Shaping a nanobody against a PF10903 family protein

The target is a PF10903 family protein from Selenomonas, or possibly one domain of it. The binding site lies mostly on beta strands, where hydrophobic side chains sit among small, polar and charged ones.

The target sequence is: MNHIQKISFIIPNGWGQYLYHILSPIKDMVDGTWEVYGTAIIGDLQAWHNINGEMVDLFDFRYFSNQDFFSVLMSRRYYIVSGIFSLKSSLENKTDKLNGAYLEVIVTDSVYVDISSVDDKIISALYTNAVNQGFENIETEEIS

The starting binder is a 112-residue nanobody: EVQLVESGGGLVQAGGSLRLSCVASGIDVSTNFLAWYRQPPGNERDWVATIYDSTIRYADSVKGRFTVSRDNAKNTLYLQMNSLEPEDTATYYCWDLFSNIWGQGTLVTVSS

In silico complex, binder last:
Amino acid sequence: MNHIQKISFIIPNGWGQYLYHILSPIKDMVDGTWEVYGTAIIGDLQAWHNINGEMVDLFDFRYFSNQDFFSVLMSRRYYIVSGIFSLKSSLENKTDKLNGAYLEVIVTDSVYVDISSVDDKIISALYTNAVNQGFENIETEEIS
Amino acid sequence: EVQLVESGGGLVQAGGSLRLSCVASGIDVSTNFLAWYRQPPGNERDWVATIYDSTIRYADSVKGRFTVSRDNAKNTLYLQMNSLEPEDTATYYCWDLFSNIWGQGTLVTVSS
């Protein structure tokens, strides 16, 4: 009888490392494979555009180890437009809930963040961090 | 092949209601990350609403007036628009994140 816990909040609408700032407190609490779907613009325009001025996507691959995922988030500045980032954990038993993911991060319209997990300790750490970062409209809820 | 087909647009008086449909093929409306966008005449596309799993989000300008829903049996996404204002005049598009496919759009004109 596992419950899904969810946290939501609003982040600033701008370039930065907000996905890293959101998730860094759990970096060492989780392990597994991240599956990534998203539209993200990385770096400042001069450093990351190819010679034709095209934007370079932060996520060139679908799947990342936990180490590589956080390394990517930490290494650059970016602007997430929309995305889903799902962790299949190697540290916890799998569940049928949340499509088998241990943790799922949803970014909508660059500012809305919704994070769900089967692990209350993860949501608690993310809540504390969101408060400390000063993110807006921080809410938690339990989902069946 | 993924296809999204919007319908239900038209002319409506301010204060009125309209329901848009987005019929999908090649994807599963029940599980995909789907969104409504709109493009007012002469302007950029603006985000309207997103639905994914149990998460639904609305732009501030439509919150409380517009409602997203799904009919999984018909593989159709809906946008119920109430209390329409002339500023809601736009071509409305549905979009799927997983495929990055847009529909062709359906025009909504709200008269004063």

Numbering runs sequentially along each chain, without an antibody scheme. Every structure and every effect on binding described here comes from computation, not experiment.

At the start, binder residues Phe33 in CDR1, Tyr52 in CDR2, and Leu97 and Phe98 in CDR3 gather around target Ile84. Binder Trp47, Thr50 and Arg57 meet target Thr108. Each round alters the parent sequence, meaning the best design so far.

In round 1, the p.Tyr58Met and p.Phe98Lys substitutions greatly enhance predicted affinity. Binder Phe98 lies against target Tyr37 and Ile84, while lysine keeps only Tyr37. Position 58 in CDR2 grazes target Tyr112 before and after, and binder Phe33 gains target Ile106. The nanobody may settle better on the strands, but neither substitution can be credited alone. Both carry forward.

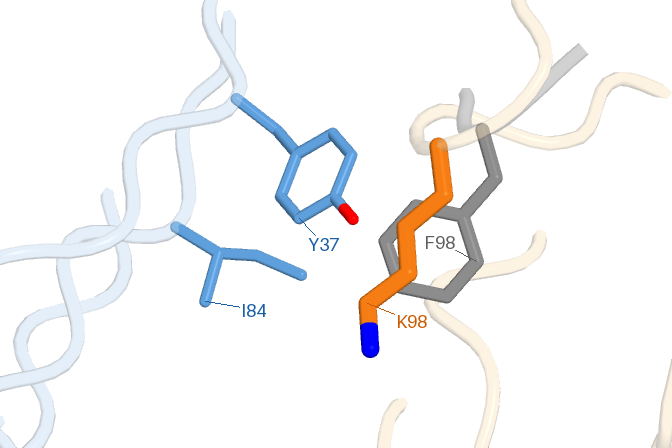
The p.Phe98Lys substitution, with the old side chain in gray, the new one in orange, and target Tyr37 and Ile84 in blue. Each close-up shows one of several predicted models, with close polar atoms joined by dashes; a bond that most other predictions lack is treated as absent in the text.

In round 2, the modelled affinity of the p.Trp95Asn and p.Leu97Phe variant comes out far behind the parent sequence. In the parent's CDR3, Trp95 covers target Thr39 and Ser82, and Leu97 meets target Tyr37, Thr39, Gly83 and Ile84. The variant cannot be placed reliably, perhaps because asparagine offers too little surface or phenylalanine is too bulky. Neither is kept.

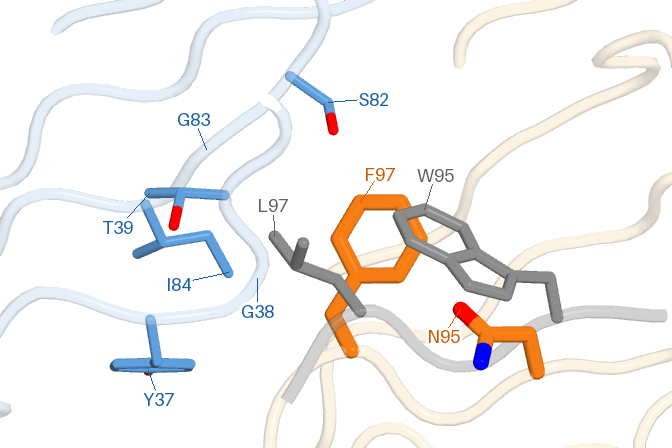
The p.Trp95Asn and p.Leu97Phe substitutions near target Tyr37, Thr39, Ser82 and Ile84.

For round 3, our model suggests that p.Asn32Arg with p.Asp53Tyr enhances recognition of the target. Position 32 in CDR1 makes no lasting contact either way. Asp53 in CDR2 also has none, but tyrosine rests against target Asn99 and hydrogen-bonds to it. That added reach plausibly helps, although binder Leu97 loses target Tyr37. Both substitutions join the parent sequence.

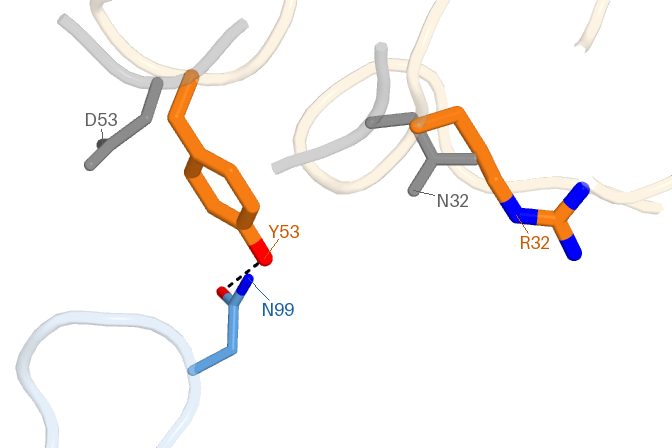
The p.Asn32Arg and p.Asp53Tyr substitutions with target Asn99.

In round 4, p.Thr50Ala and p.Leu97Ile sharply reduce predicted affinity. Alanine hardly reaches target Thr108, against which the threonine sits. Isoleucine keeps target Gly38, Gly83 and Ile84 but loses Ser82, as does binder Phe33. Even modest changes of shape seem to loosen the fit, and the parent sequence stays.

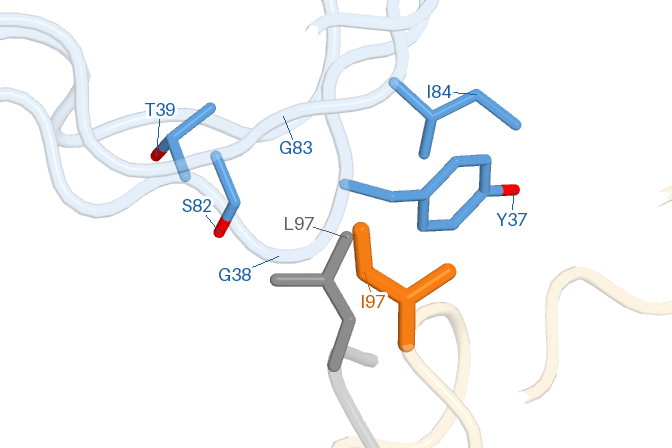
The p.Leu97Ile substitution beside target Gly38, Ser82, Gly83 and Ile84.

Round 5 pairs p.Tyr52Ile with p.Asn100Gln, and computed affinity falls far behind the parent sequence. Binder Tyr52 lies against target Ile84 and Ile106 and hydrogen-bonds to Glu104, whereas Asn100 in CDR3 has no stable partner. No dependable complex emerges. Losing the tyrosine's ring and hydroxyl is the likelier cause, and the pair is dropped.

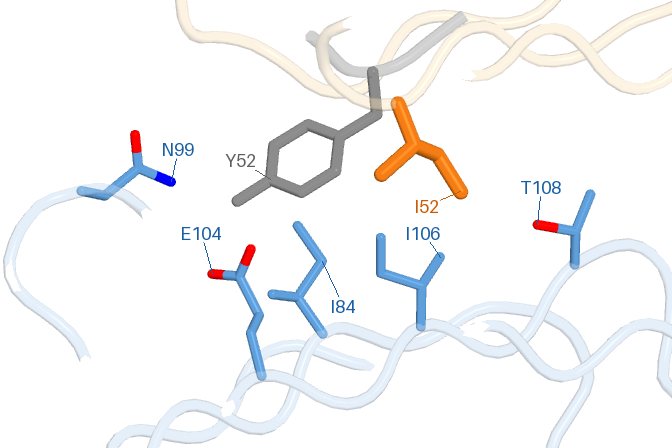
The p.Tyr52Ile substitution, overlaid on the parent's pose, near target Ile84, Glu104 and Ile106.

In round 6, the model suggests that p.Phe33Trp with p.Tyr52Phe strongly hinders recognition. Both original binder rings touch target Ile84 and Ile106. Tryptophan may crowd that shared space, and phenylalanine cannot hydrogen-bond to target Glu104, but the variant's placement is too uncertain to tell which matters. The parent sequence is unchanged.

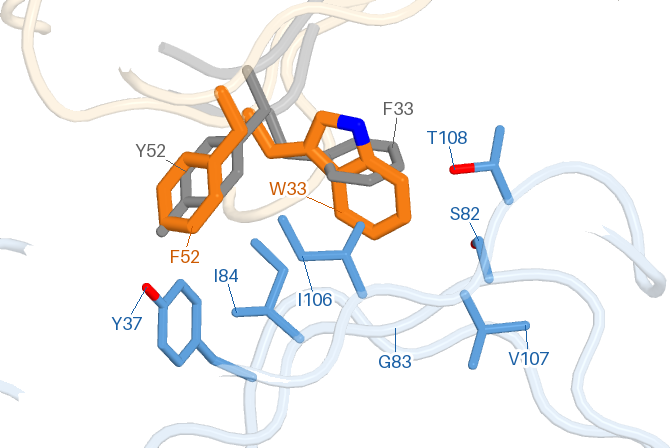
The p.Phe33Trp and p.Tyr52Phe substitutions near target Ser82, Ile84 and Ile106.

The round 7 substitutions, p.Phe33Leu and p.Tyr52Asn, greatly reduce expected affinity. They replace the same two rings with smaller side chains, and no trustworthy binding geometry results. Leucine and asparagine probably cover target Ile84 and Ile106 too sparsely. Both are discarded.

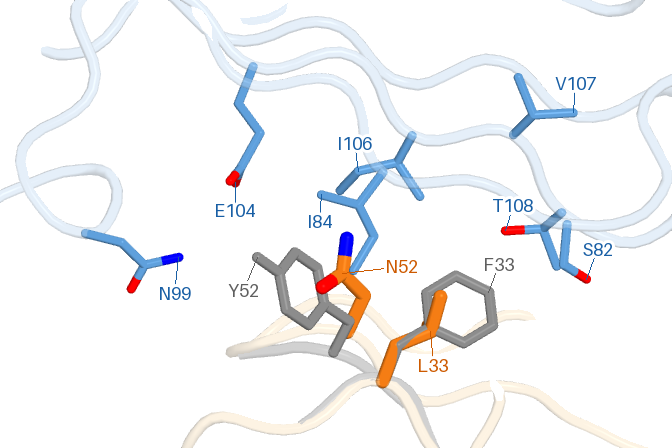
The p.Phe33Leu and p.Tyr52Asn substitutions, overlaid on the parent's pose, near target Ile84, Glu104 and Ile106.

In round 8, the predicted affinity of the p.Tyr53Phe and p.Thr55Ser variant trails the parent sequence by a wide margin. Binder Phe53 still touches target Asn99 but lacks the hydrogen bond. Thr55, also in CDR2, hydrogen-bonds to target Lys6 and leans on Asp114, while serine only brushes Lys6. The nanobody shifts, and its Phe33 loses target Ser82. These polar contacts may hold the loop in register. The pair is set aside.

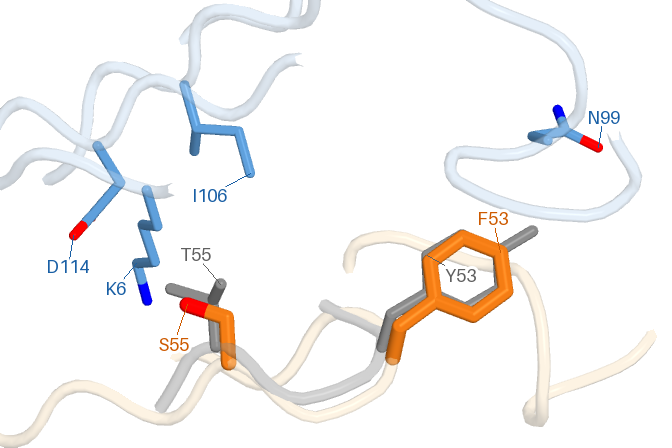
The p.Tyr53Phe and p.Thr55Ser substitutions with target Lys6, Asn99 and Asp114.

For round 9, our model suggests that p.Leu97Tyr with p.Lys98Phe severely hinders recognition. Binder Leu97 fits against target Gly38, Ser82, Gly83 and Ile84, with binder Lys98 on target Tyr37. Glycines let a side chain approach the backbone closely, so two adjacent rings may be hard to accommodate. No reliable structure is available to check this, and neither substitution is kept.

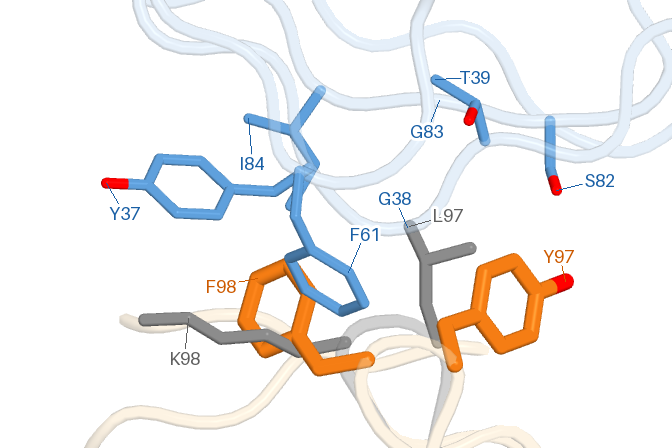
The p.Leu97Tyr and p.Lys98Phe substitutions near target Tyr37, Gly38, Phe61 and Gly83.

In round 10, p.Tyr53His and p.Arg57Trp greatly reduce modelled affinity. Histidine only skims the tyrosine's partner, target Asn99. Tryptophan keeps target Thr108 and Tyr112 and adds Ile106, but replaces arginine's salt bridge to target Asp114 with packing and a hydrogen bond. Binder Trp47 loses target Thr108, and binder Thr55 loses target Lys6 and Asp114. The extra packing apparently cannot repay these losses, so the parent sequence stands.

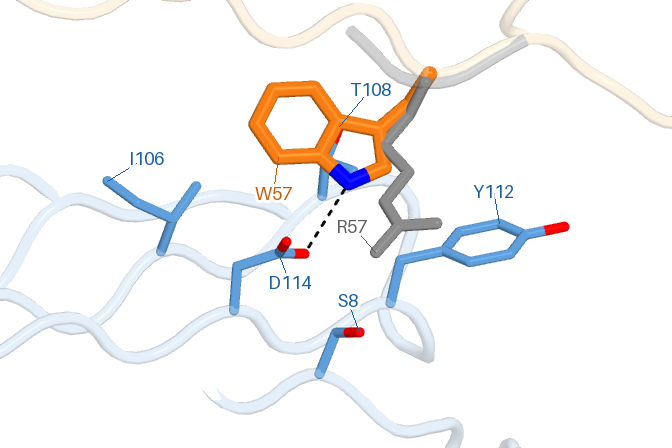
The p.Arg57Trp substitution beside target Ile106, Thr108, Tyr112 and Asp114.

In round 11, the computed affinity of the p.Phe33Tyr and p.Ser54Asn variant comes out ahead of the parent sequence. Tyrosine preserves the ring's contacts with target Ser82, Ile84 and Ile106 and adds a hydrogen bond to the backbone of target Val107. In CDR2, Ser54 grazes target Ile143, and asparagine grazes both Ile143 and Lys6. Binder Leu97 also regains target Tyr37. The new hydrogen bond is a plausible explanation, though it is not tested alone. Both substitutions carry forward.

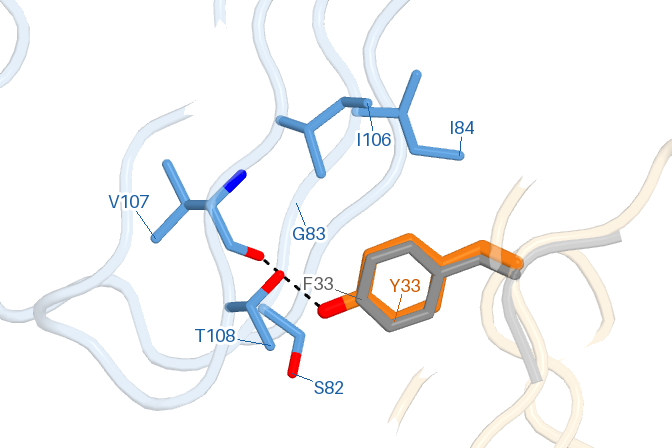
The p.Phe33Tyr substitution beside target Ser82, Ile84, Ile106 and Val107.

For round 12, the model suggests that p.Thr55Val with p.Arg57Asn strongly hinders recognition. Valine lacks the hydroxyl that threonine can offer target Lys6, and short, neutral asparagine cannot form arginine's salt bridge with target Asp114. These losses may explain why the variant finds no convincing position on the target. The parent sequence stays.

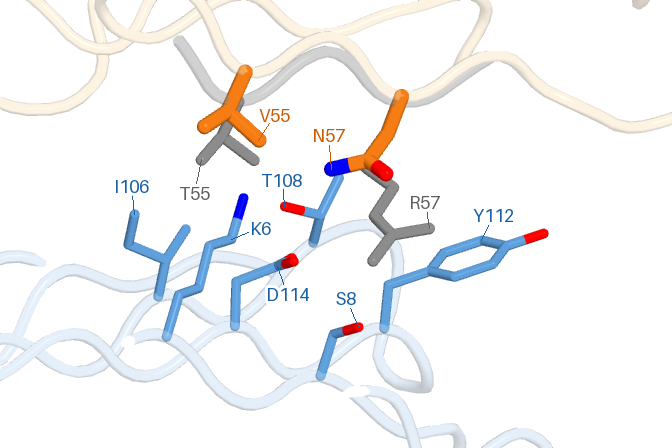
The p.Thr55Val and p.Arg57Asn substitutions, overlaid on the parent's pose, near target Lys6, Tyr112 and Asp114.

In round 13, p.Tyr33Glu and p.Leu97Trp sharply reduce predicted affinity. The new contacts cannot be assigned with confidence. Glutamate would put a charge where a ring covers target Ile84 and Ile106, and tryptophan would probably overfill leucine's place by target Gly38 and Gly83. Neither is retained.

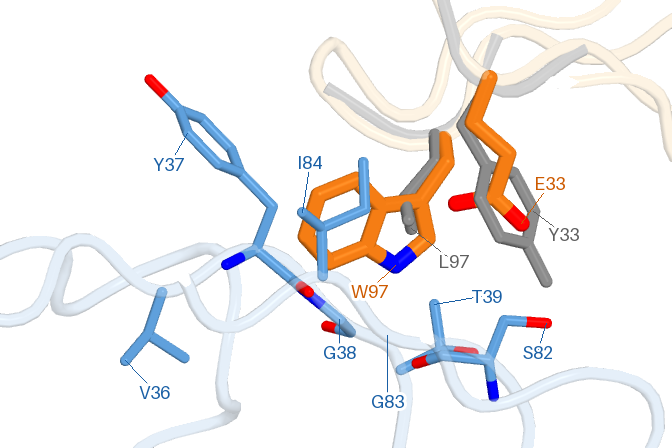
The p.Tyr33Glu and p.Leu97Trp substitutions, overlaid on the parent's pose, near target Gly38, Ser82, Gly83 and Ile84.

Round 14 combines p.Arg57Val with p.Trp95Arg, and expected affinity comes out far behind the parent sequence. The nanobody docks differently. Binder position 57 leaves target Thr108, Tyr112 and Asp114 for Gly38, while position 95 trades target Thr39 and Ser82 for a salt bridge with Glu104. The new charge pair seems a poor exchange for the original arrangement, and the variant is dropped.

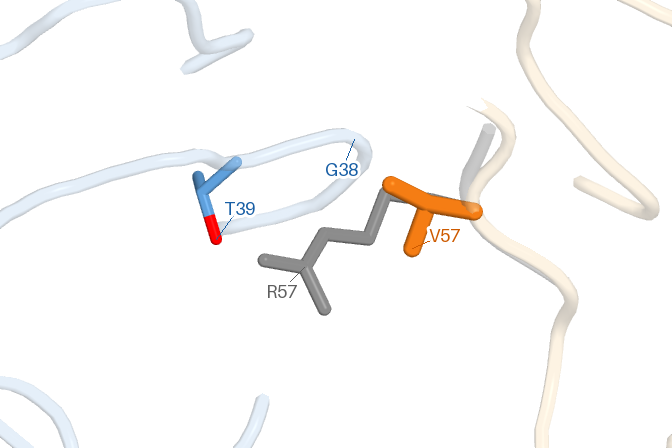
The p.Arg57Val substitution, with the parent overlaid on the variant's pose, near target Gly38 and Thr39.

Round 15 repeats p.Leu97Tyr and p.Lys98Phe, now alongside binder Tyr33 and Asn54, and our model again suggests severely hindered recognition. The parent's leucine spans target Tyr37, Gly38 and Ser82 through Ile84, and its lysine meets Tyr37. The aromatic pair still yields no credible complex, consistent with crowding, and is not kept.

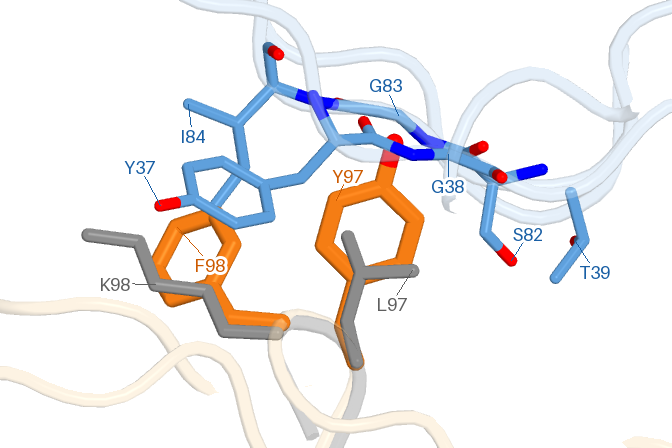
The p.Leu97Tyr and p.Lys98Phe substitutions, overlaid on the parent's pose, near target Tyr37, Gly38 and Ile84.

In round 16, p.Tyr52Phe and p.Leu97Tyr greatly reduce predicted affinity. Binder Tyr52 now hydrogen-bonds to target Asn99 as well as Glu104, which a phenylalanine side chain cannot do. Tyrosine again brings a ring to leucine's place by the target glycines. The variant's placement is uncertain, and either change could be responsible. The parent sequence stands.

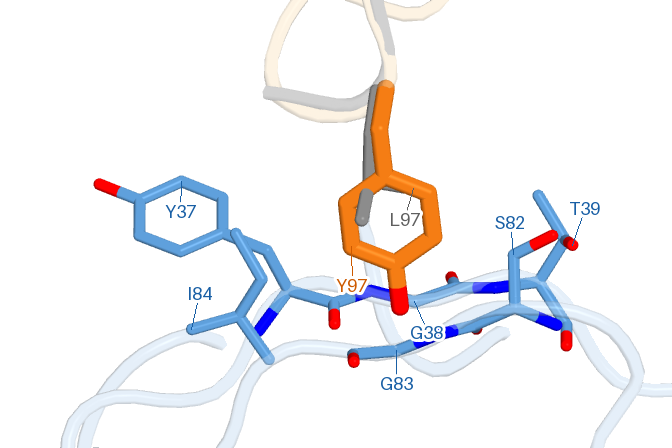
The p.Leu97Tyr substitution, overlaid on the parent's pose, near target Tyr37, Gly38, Gly83 and Ile84.

The best design overall comes from round 11 and carries p.Asn32Arg, p.Phe33Tyr, p.Asp53Tyr, p.Ser54Asn, p.Tyr58Met and p.Phe98Lys. Its interface is confidently modelled, and its predicted binding is far better than the starting nanobody's.

Its sequence is: EVQLVESGGGLVQAGGSLRLSCVASGIDVSTRYLAWYRQPPGNERDWVATIYYNTIRMADSVKGRFTVSRDNAKNTLYLQMNSLEPEDTATYYCWDLKSNIWGQGTLVTVSS

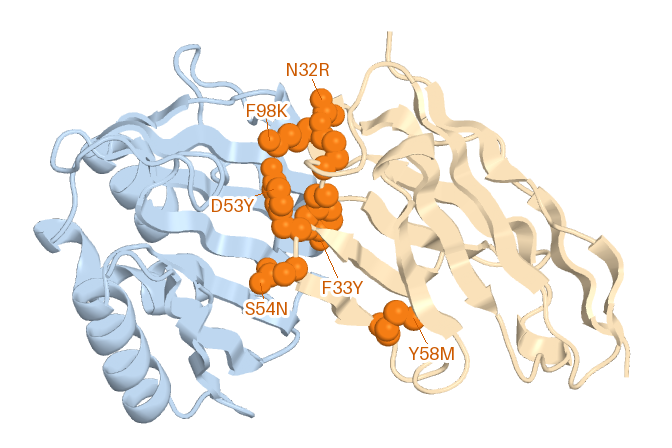
The whole final complex, with the target in pale blue, the binder in pale orange, and side chains that differ from the start as orange spheres.

Against this target, the predictions favor aromatic rings that both pack and hydrogen-bond. Binder Tyr33 and Tyr52 cover target Ile84 and Ile106 while bonding to the Val107 backbone and Glu104, respectively, and binder Tyr52 and Tyr53 both reach target Asn99. They also favor matched polar partners in CDR2, with Thr55 for target Lys6 and positively charged Arg57 for target Asp114, while binder Trp47 and Thr50 cover target Thr108. In CDR3, the preferred arrangement is broad Trp95 over target Thr39 and Ser82, leucine at 97 against the target glycines, and Lys98 alongside target Tyr37.

Because every substitution comes paired with another, the cautions are inferences. The predictions argue against rings or beta branching at binder position 97, removing hydroxyls from 50, 52, 53 or 55, and giving up the charge at 57 or the large ring at 95. At position 33, they favor a single six-membered ring over a larger, aliphatic or acidic side chain.